The nanobody covered a patch of strands and loops on a bacterial cupin domain protein, a surface where many acidic side chains lay among aromatic and aliphatic ones.

Target sequence: MKNLYTPPRPEPIDEFIEVLAGSGRTRVERIISRGQASPEGFWYDQDEHEFVAVLQGAARLRLQAPDEEVVLGPGDHLTIHAHRRHRVEWTSPDEPTIWLAVFYADASD

Starting nanobody: ELQLVESGGGLVQAGGSLTVSCAASGFTLSTYNNGWSRQAPGKERELVAAISRKGYAYYADTVKGRFTISRDNAKNTLYLQMNSLKPEDTAMYYCAARRSPRFSFSARNYEYWGQGTQVTVSG

Structure prediction before any mutation:
């Protein structure tokens, strides 16, 4: 049994991403950020739906169509549907932000 | 079997240009996020350029304006055009690919790697 709150040691300087599970077009990842954000001009545009939750820390996302700012703390989550453009505007530099992300596709896809 | 094979490295004079390429087999490059990392002796691996599945190009500050990443989907090949080369660009250059939908700006998160091609900049 493993614990999502246990960080890698030593803590990486870069954003850390760990694959936890996956089959077919489904993929579960843990992401650990500390101060990383999307570079200027970058927007995610993914073929997969993404359910994302913040388990620890703090983050701010920006989404398009419609334009929306989402502030996330521990326990907060949302589903970002395929092709909805989004970016990470900020993650706290003062503490780790632990994300759980689930990527999935439509059954007919 | 998934393979990434780099080529095109060599010796070049400072100020010169060089293109390295990476042929992929066993998978379609454009369904992955792709990148180029480099590692100089005694240094950590650095992601110098990456291209997302949708064609967004990222460049490290140390190479921005001098390097251009591109992908030829018909040839299933990734390229790195390196201009205005400096001695500090001397390194082993590695092709990398990442299957995760989430684009990454760090070498540590890329999952598949080639064996590398050496670029040496003299002068």
């Amino acid at each position: 049994m493993k614990n999502l709150y246990t960080p890698p040691r030593p803590e990486p300087i870069d954003e850390f991403i760990e694959v936890l599970a996956g089959s077919g077009r489904t993929r579960v990842e843990r992401i650990i950020s500390r101060g990383q954000a999307s570079p200027e001009g970058f927007w995610y545009d993914q073929d997969e739906h993404e359910f994302v939750a913040v388990l620890q820390g703090a983050a701010r996302l920006r989404l398009q169509a419609p334009d929306e700012e989402v502030v996330l703390g521990p326990g907060d989550h949302l589903t970002i549907h395929a092709h909805r453009r989004h970016r990470v505007e900020w993650t706290s530099p003062d503490e780790p932000t632990i994300w759980l992300a689930v990527f999935y596709a439509d059954a007919s896809d | 079997e998934l393979q990434l094979v780099e080529s095109g490295g060599g010796l070049v004079q400072a100020g010169g240009s060089l293109t390295v390429s990476c042929a992929a087999s066993g998978f379609t490059l454009s369904t992955y996020n792709n990148g180029w990392s480099r590692q100089a002796p005694g240094k950590e691996r650095e992601l110098v350029a990456a291209i997302s599945r949708k064609g967004y190009a990222y460049y490290a500050d140390t190479v921005k304006g001098r390097f251009t990443i591109s992908r030829d989907n018909a040839k299933n090949t990734l390229y790195l055009q390196m201009n205005s080369l400096k001695p500090e660009d001397t390194a082993m250059y590695y092709c990398a690919a990442r299957r995760s939908p989430r684009f990454s700006f760090s070498a540590r998160n890329y999952e598949y790697w080639g064996q590398g091609t050496q670029v040496t900049v003299s002068g």

The binder's CDR2 met the target loop running from F42 to E48, while CDR3 reached across the strands to the loop around target D14. Each step mutated the reference, meaning the best design up to that point. All structures and binding effects described here came from computation rather than measurement.

## Step 1: Y56L and R102N

With Y56L in CDR2 and R102N in CDR3, predicted binding was much weaker. Binder Y56 had rested on target F42, while R102 had lain against target I31 and Y44 and paired with E50. The variant could not be placed reliably, and neither mutation could be blamed alone.

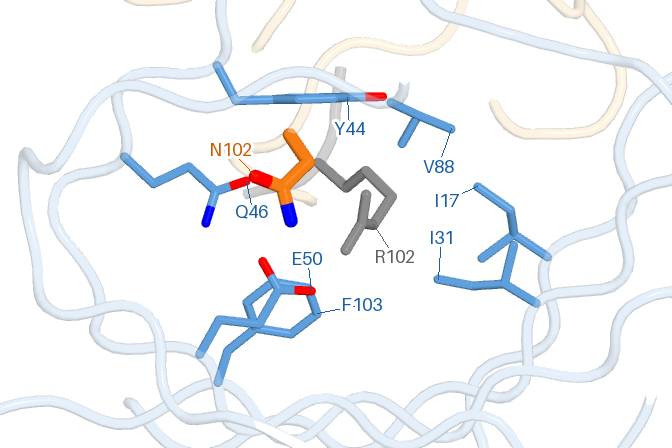
R102N overlaid on the earlier pose near target I31, Y44 and E50, with the old side chain gray, the new one orange and target residues blue. These views use one predicted model apiece and draw its polar contacts as dashes; a bond that most other predictions lack is treated as absent in the text.

## Step 2: R98F

The CDR3 mutation R98F came out far behind in the prediction. It removed a salt bridge to target E29, and no dependable binding geometry emerged. The rigid phenyl ring may have fitted poorly beside that carboxylate.

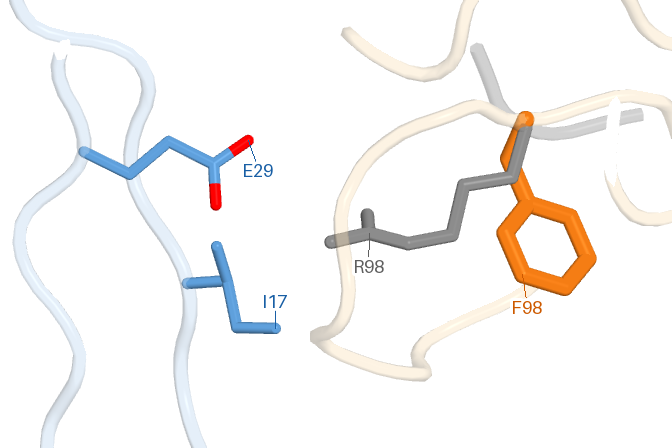
R98F overlaid on the earlier pose, beside target I17 and E29.

## Step 3: Y56F

Y56F was predicted to improve binding and entered the reference. Tyrosine had contacted target F42, whereas phenylalanine also reached P39 and G41, suggesting that the ring settled better without its hydroxyl. Binder Y58 gained contact with target P39, and binder F103 a backbone hydrogen bond to target Y44, although binder R102 and F105 lost some packing.

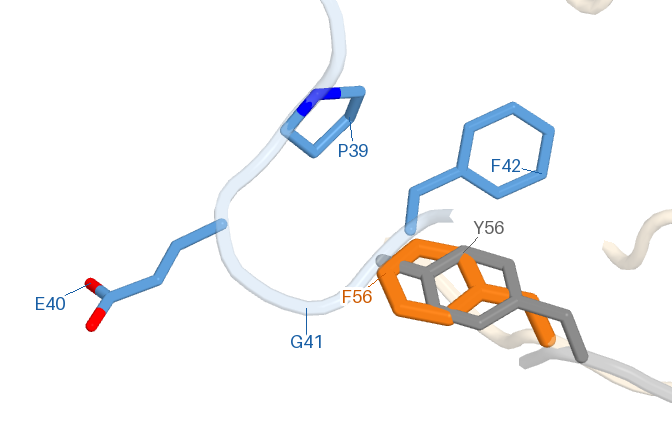
Y56F beside target P39, G41 and F42.

## Step 4: S106A and R108Y

Together, S106A and R108Y in CDR3 came out ahead in the prediction, and both were kept. Alanine gave up serine's hydrogen bond to target D14. Tyrosine retained arginine's contacts with target P12 and F16, added D14, and hydrogen-bonded to the backbone of D14 and E15. Elsewhere, binder R98 lost its bridge to target E29. The new contacts plausibly outweighed the losses, though the mutations were not tested separately.

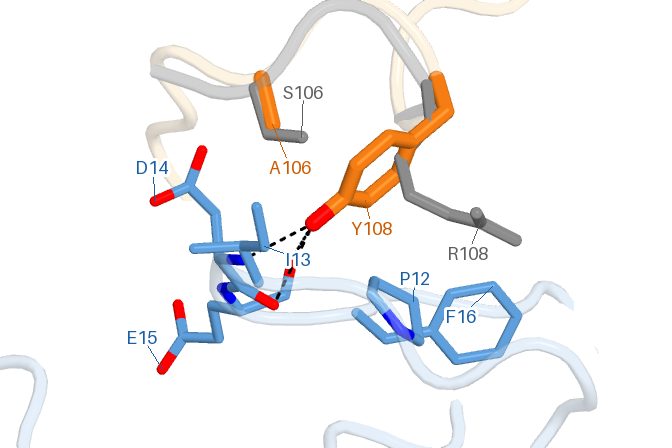
S106A and R108Y along the target segment from P12 to F16.

## Step 5: R99A

R99A in CDR3 was predicted to be harmless, but offered no advantage and was not kept. Arginine had hydrogen-bonded to the backbone of target G24 while lying near the positive R27, which alanine only grazed. Losing an attraction and a repulsion together may have evened out.

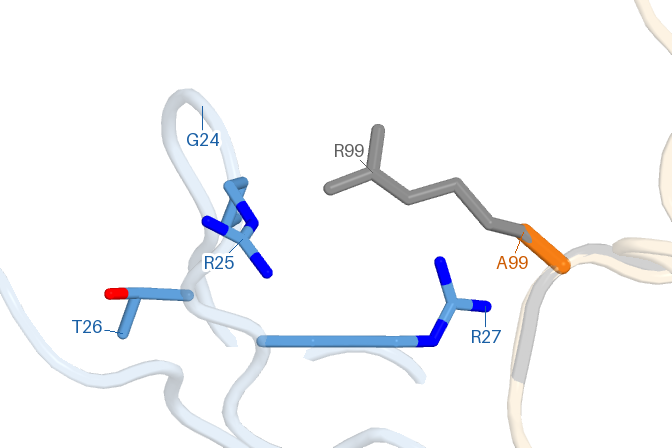
R99A near target G24 and R27.

## Step 6: K54H

Predicted binding was weaker with K54H in CDR2, so lysine stayed. Histidine still lay against target D45 and added a hydrogen bond to its backbone, but the salt bridge to D47 disappeared. A shorter, largely neutral side chain probably suited this acidic loop less well.

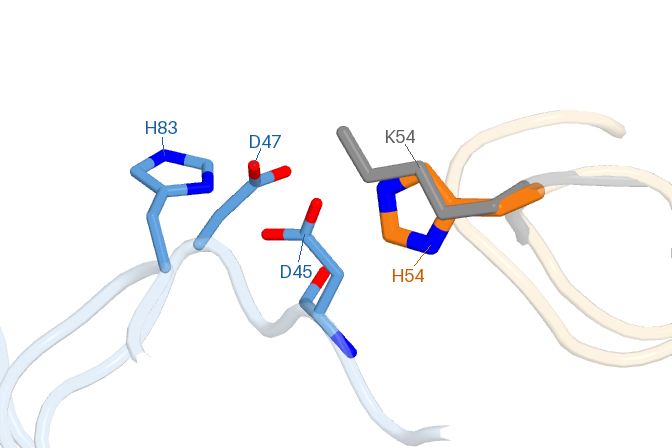
K54H with target D45, D47 and H83.

## Step 7: Y58F and S100R

Combining Y58F in CDR2 with S100R in CDR3 was expected to hurt greatly, and both were dropped. Binder position 58 kept its contact with target P39. Serine had touched target R27 and hydrogen-bonded to E29; arginine instead paired with D47 and E48, while binder F103 lost its hold on target Y44. The added salt bridges apparently could not repay the disruption, though each mutation's share remained unknown.

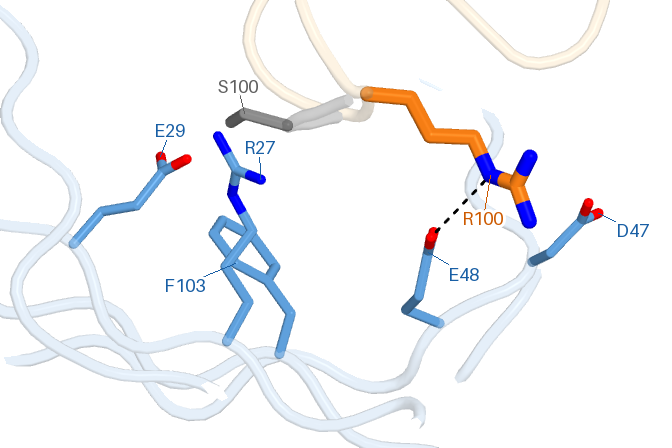
S100R among target R27, E29, D47 and E48.

## Step 8: F56I and Y108N

F56I with Y108N fell far behind the reference in the prediction. Isoleucine made no lasting contact where phenylalanine had covered target P39, G41 and F42. Asparagine merely brushed target D14, E15 and F16, without tyrosine's hydrogen bonds. Either missing ring could have explained the result, and both rings were retained.

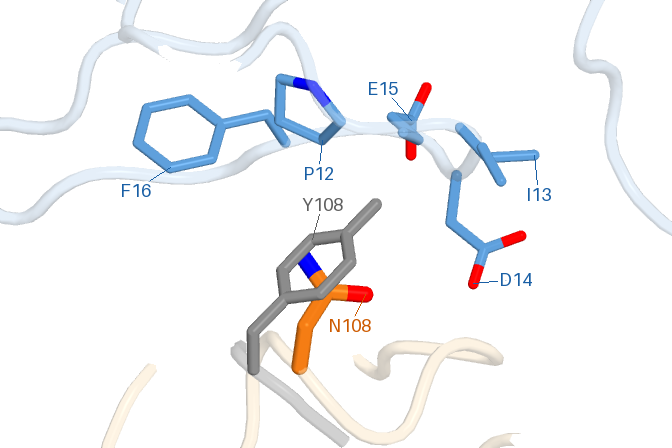
Y108N beside target D14, E15 and F16.

## Step 9: Y108E

Y108E alone was predicted to impair binding severely and was discarded. Tyrosine's packing and backbone hydrogen bonds gave way to a carboxylate close to target D14. Charge repulsion probably compounded the loss of the ring.

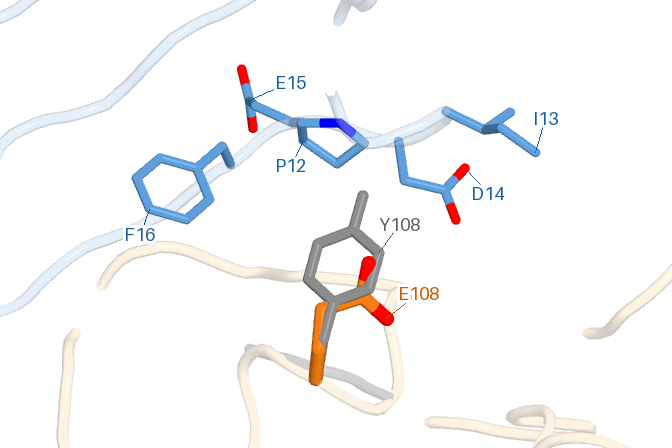
Y108E near target P12, D14 and F16.

## Step 10: N109G

N109G in CDR3 was predicted to be harmful, leaving the reference unchanged. Asparagine had leaned on target I17 and hydrogen-bonded to the backbone of E15 and I17, whereas glycine scarcely reached I17. Binder S104 gained contact with target E15, but binder Y108 let go of target D14, suggesting that the amide also helped position its neighbour.

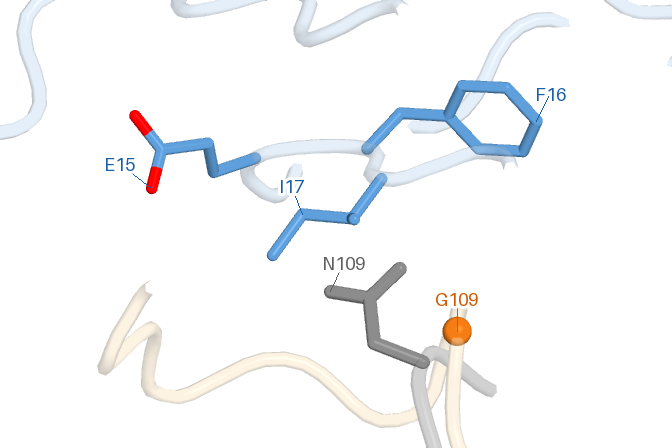
N109G beside target E15, F16 and I17.

## Step 11: R98T

Predicted binding was stronger with R98T, which joined the reference. Arginine, no longer paired with target E29, had only skimmed I17, and threonine made similarly faint contact with target R27. These contacts did not explain the gain. A compact residue may simply have been easier to accommodate than arginine or the phenylalanine tried earlier.

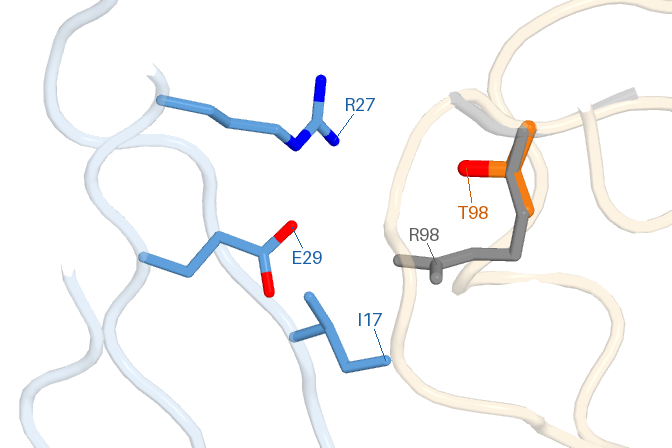
R98T with target I17, R27 and E29.

## Step 12: R53Y

In CDR2, R53Y came out far behind in the prediction and was rejected. Tyrosine lay against target D45 and Q46 and hydrogen-bonded to their backbone, but arginine's salt bridge to target E48 was gone. Binder F103 also lost its packing against target Y44. The charge pair seemed more valuable than its replacements, even with a new bridge from binder K54 to target D45.

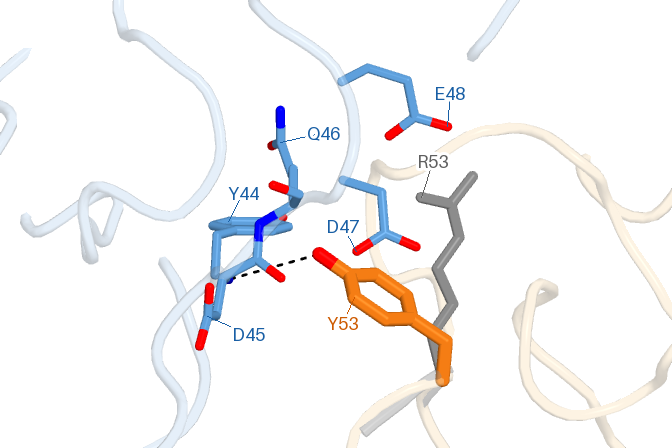
R53Y near target D45, Q46 and E48.

## Step 13: A106V

A106V left predicted binding essentially unchanged, and alanine remained. Both side chains rested on target D14, so valine's extra carbons apparently found nothing more to engage.

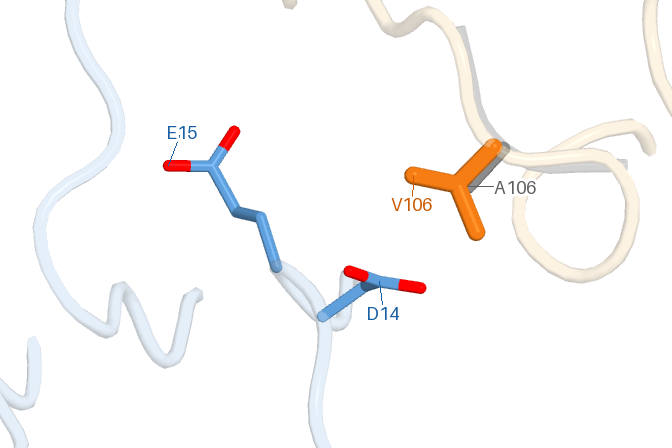
A106V beside target D14 and E15.

## Step 14: S100P

S100P was expected to hurt badly and was set aside. Serine's hydrogen bond to target E29 was replaced by one from the binder backbone to target R27. Binder E111 lost its salt bridge to that arginine, and binder F103 its packing against target Y44. Besides removing the hydroxyl, proline may have distorted CDR3.

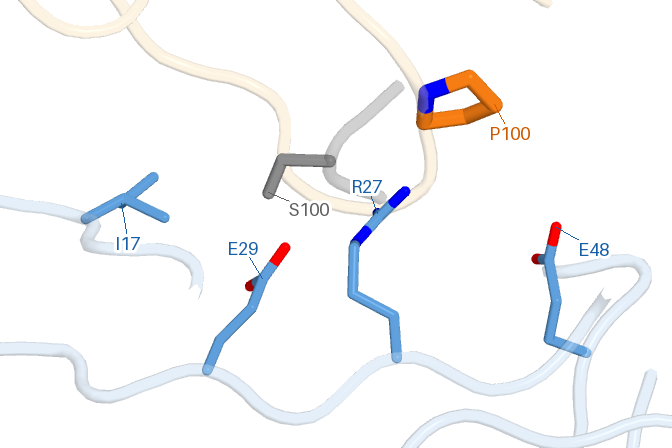
S100P near target R27 and E29.

## Step 15: R99W

R99W was predicted to impair binding, so arginine was retained. Tryptophan lay against target R27 and removed the meeting of positive charges, an apparently favorable exchange that left the decline unexplained. Since alanine had been tolerated here, bulk was a possible cause.

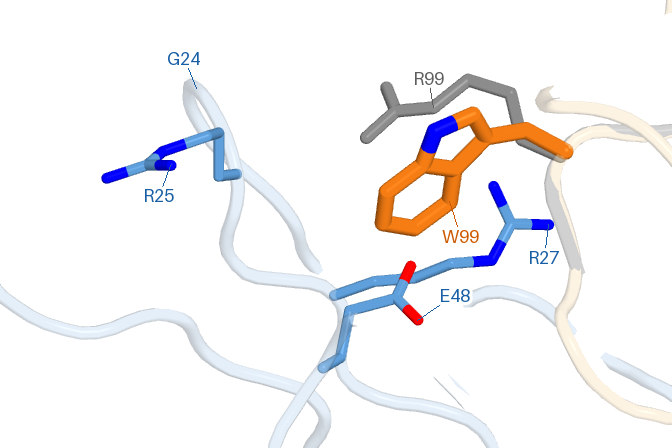
R99W with target G24, R25 and R27.

## Step 16: S100Y

With S100Y, predicted binding was far weaker, and serine stayed. The ring spread over target I17, V19, R27 and E29, but the hydrogen bond to E29 vanished and binder P101 left target Q46. As with arginine and proline, the new contacts seemed a poor substitute for a small, well-placed hydroxyl.

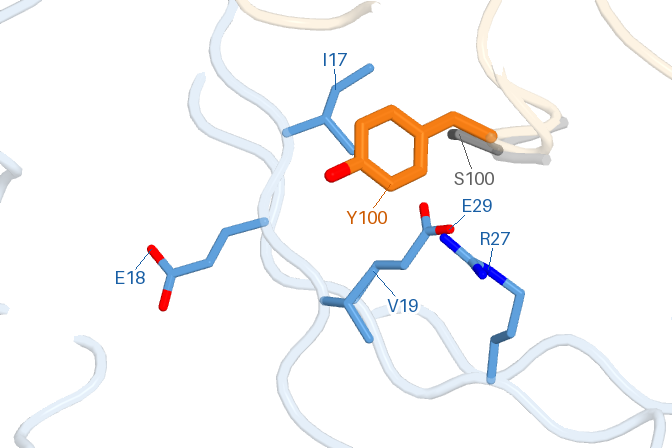
S100Y among target I17, V19, R27 and E29.

## What the predictions favored

The best design was the reference established in step 11. It carried Y56F, R98T, S106A and R108Y, and came out far ahead of the starting nanobody in the prediction, with a confidently modelled interface.

Final nanobody: ELQLVESGGGLVQAGGSLTVSCAASGFTLSTYNNGWSRQAPGKERELVAAISRKGFAYYADTVKGRFTISRDNAKNTLYLQMNSLKPEDTAMYYCAATRSPRFSFAAYNYEYWGQGTQVTVSG

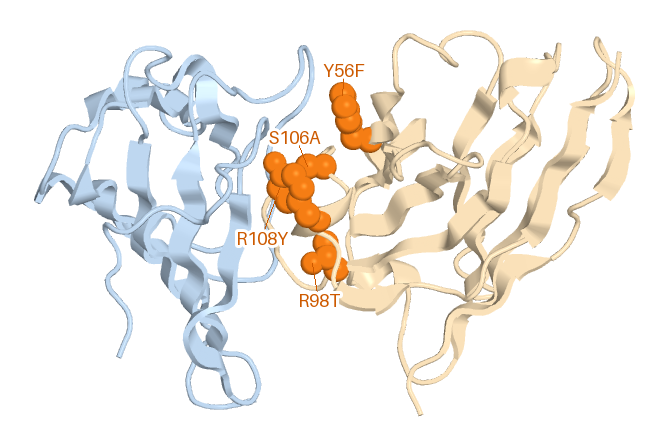
The whole final complex, with the target pale blue, the binder pale orange and side chains that differ from the start as orange spheres.

The predictions favored aromatic rings against the target's loops: phenylalanine at binder position 56 over target P39, G41 and F42, and tyrosine at 108 along target P12 to F16. Binder F103, never mutated, lay against target F42 and Y44. Compact hydrogen-bonding residues were preferred at binder 100, where serine met target E29, and at 109, where asparagine held the target backbone.

Positive side chains were favored at binder 53 and 54, facing the acidic stretch from target D45 to E48. Binder R102 and E111 formed salt bridges with target E15 and R27 in the final model, although neither was varied alone. Threonine suited binder position 98, while 99 tolerated alanine and 106 accepted alanine or valine.

The predictions argued against large rings at binder 98, 99 or 100, proline at 100, glycine at 109, an acid at 108, and loss of the CDR2 positive charges. Added contacts did not improve predicted binding when they came at the cost of the salt bridge to target E48 or the hydrogen bond to target E29.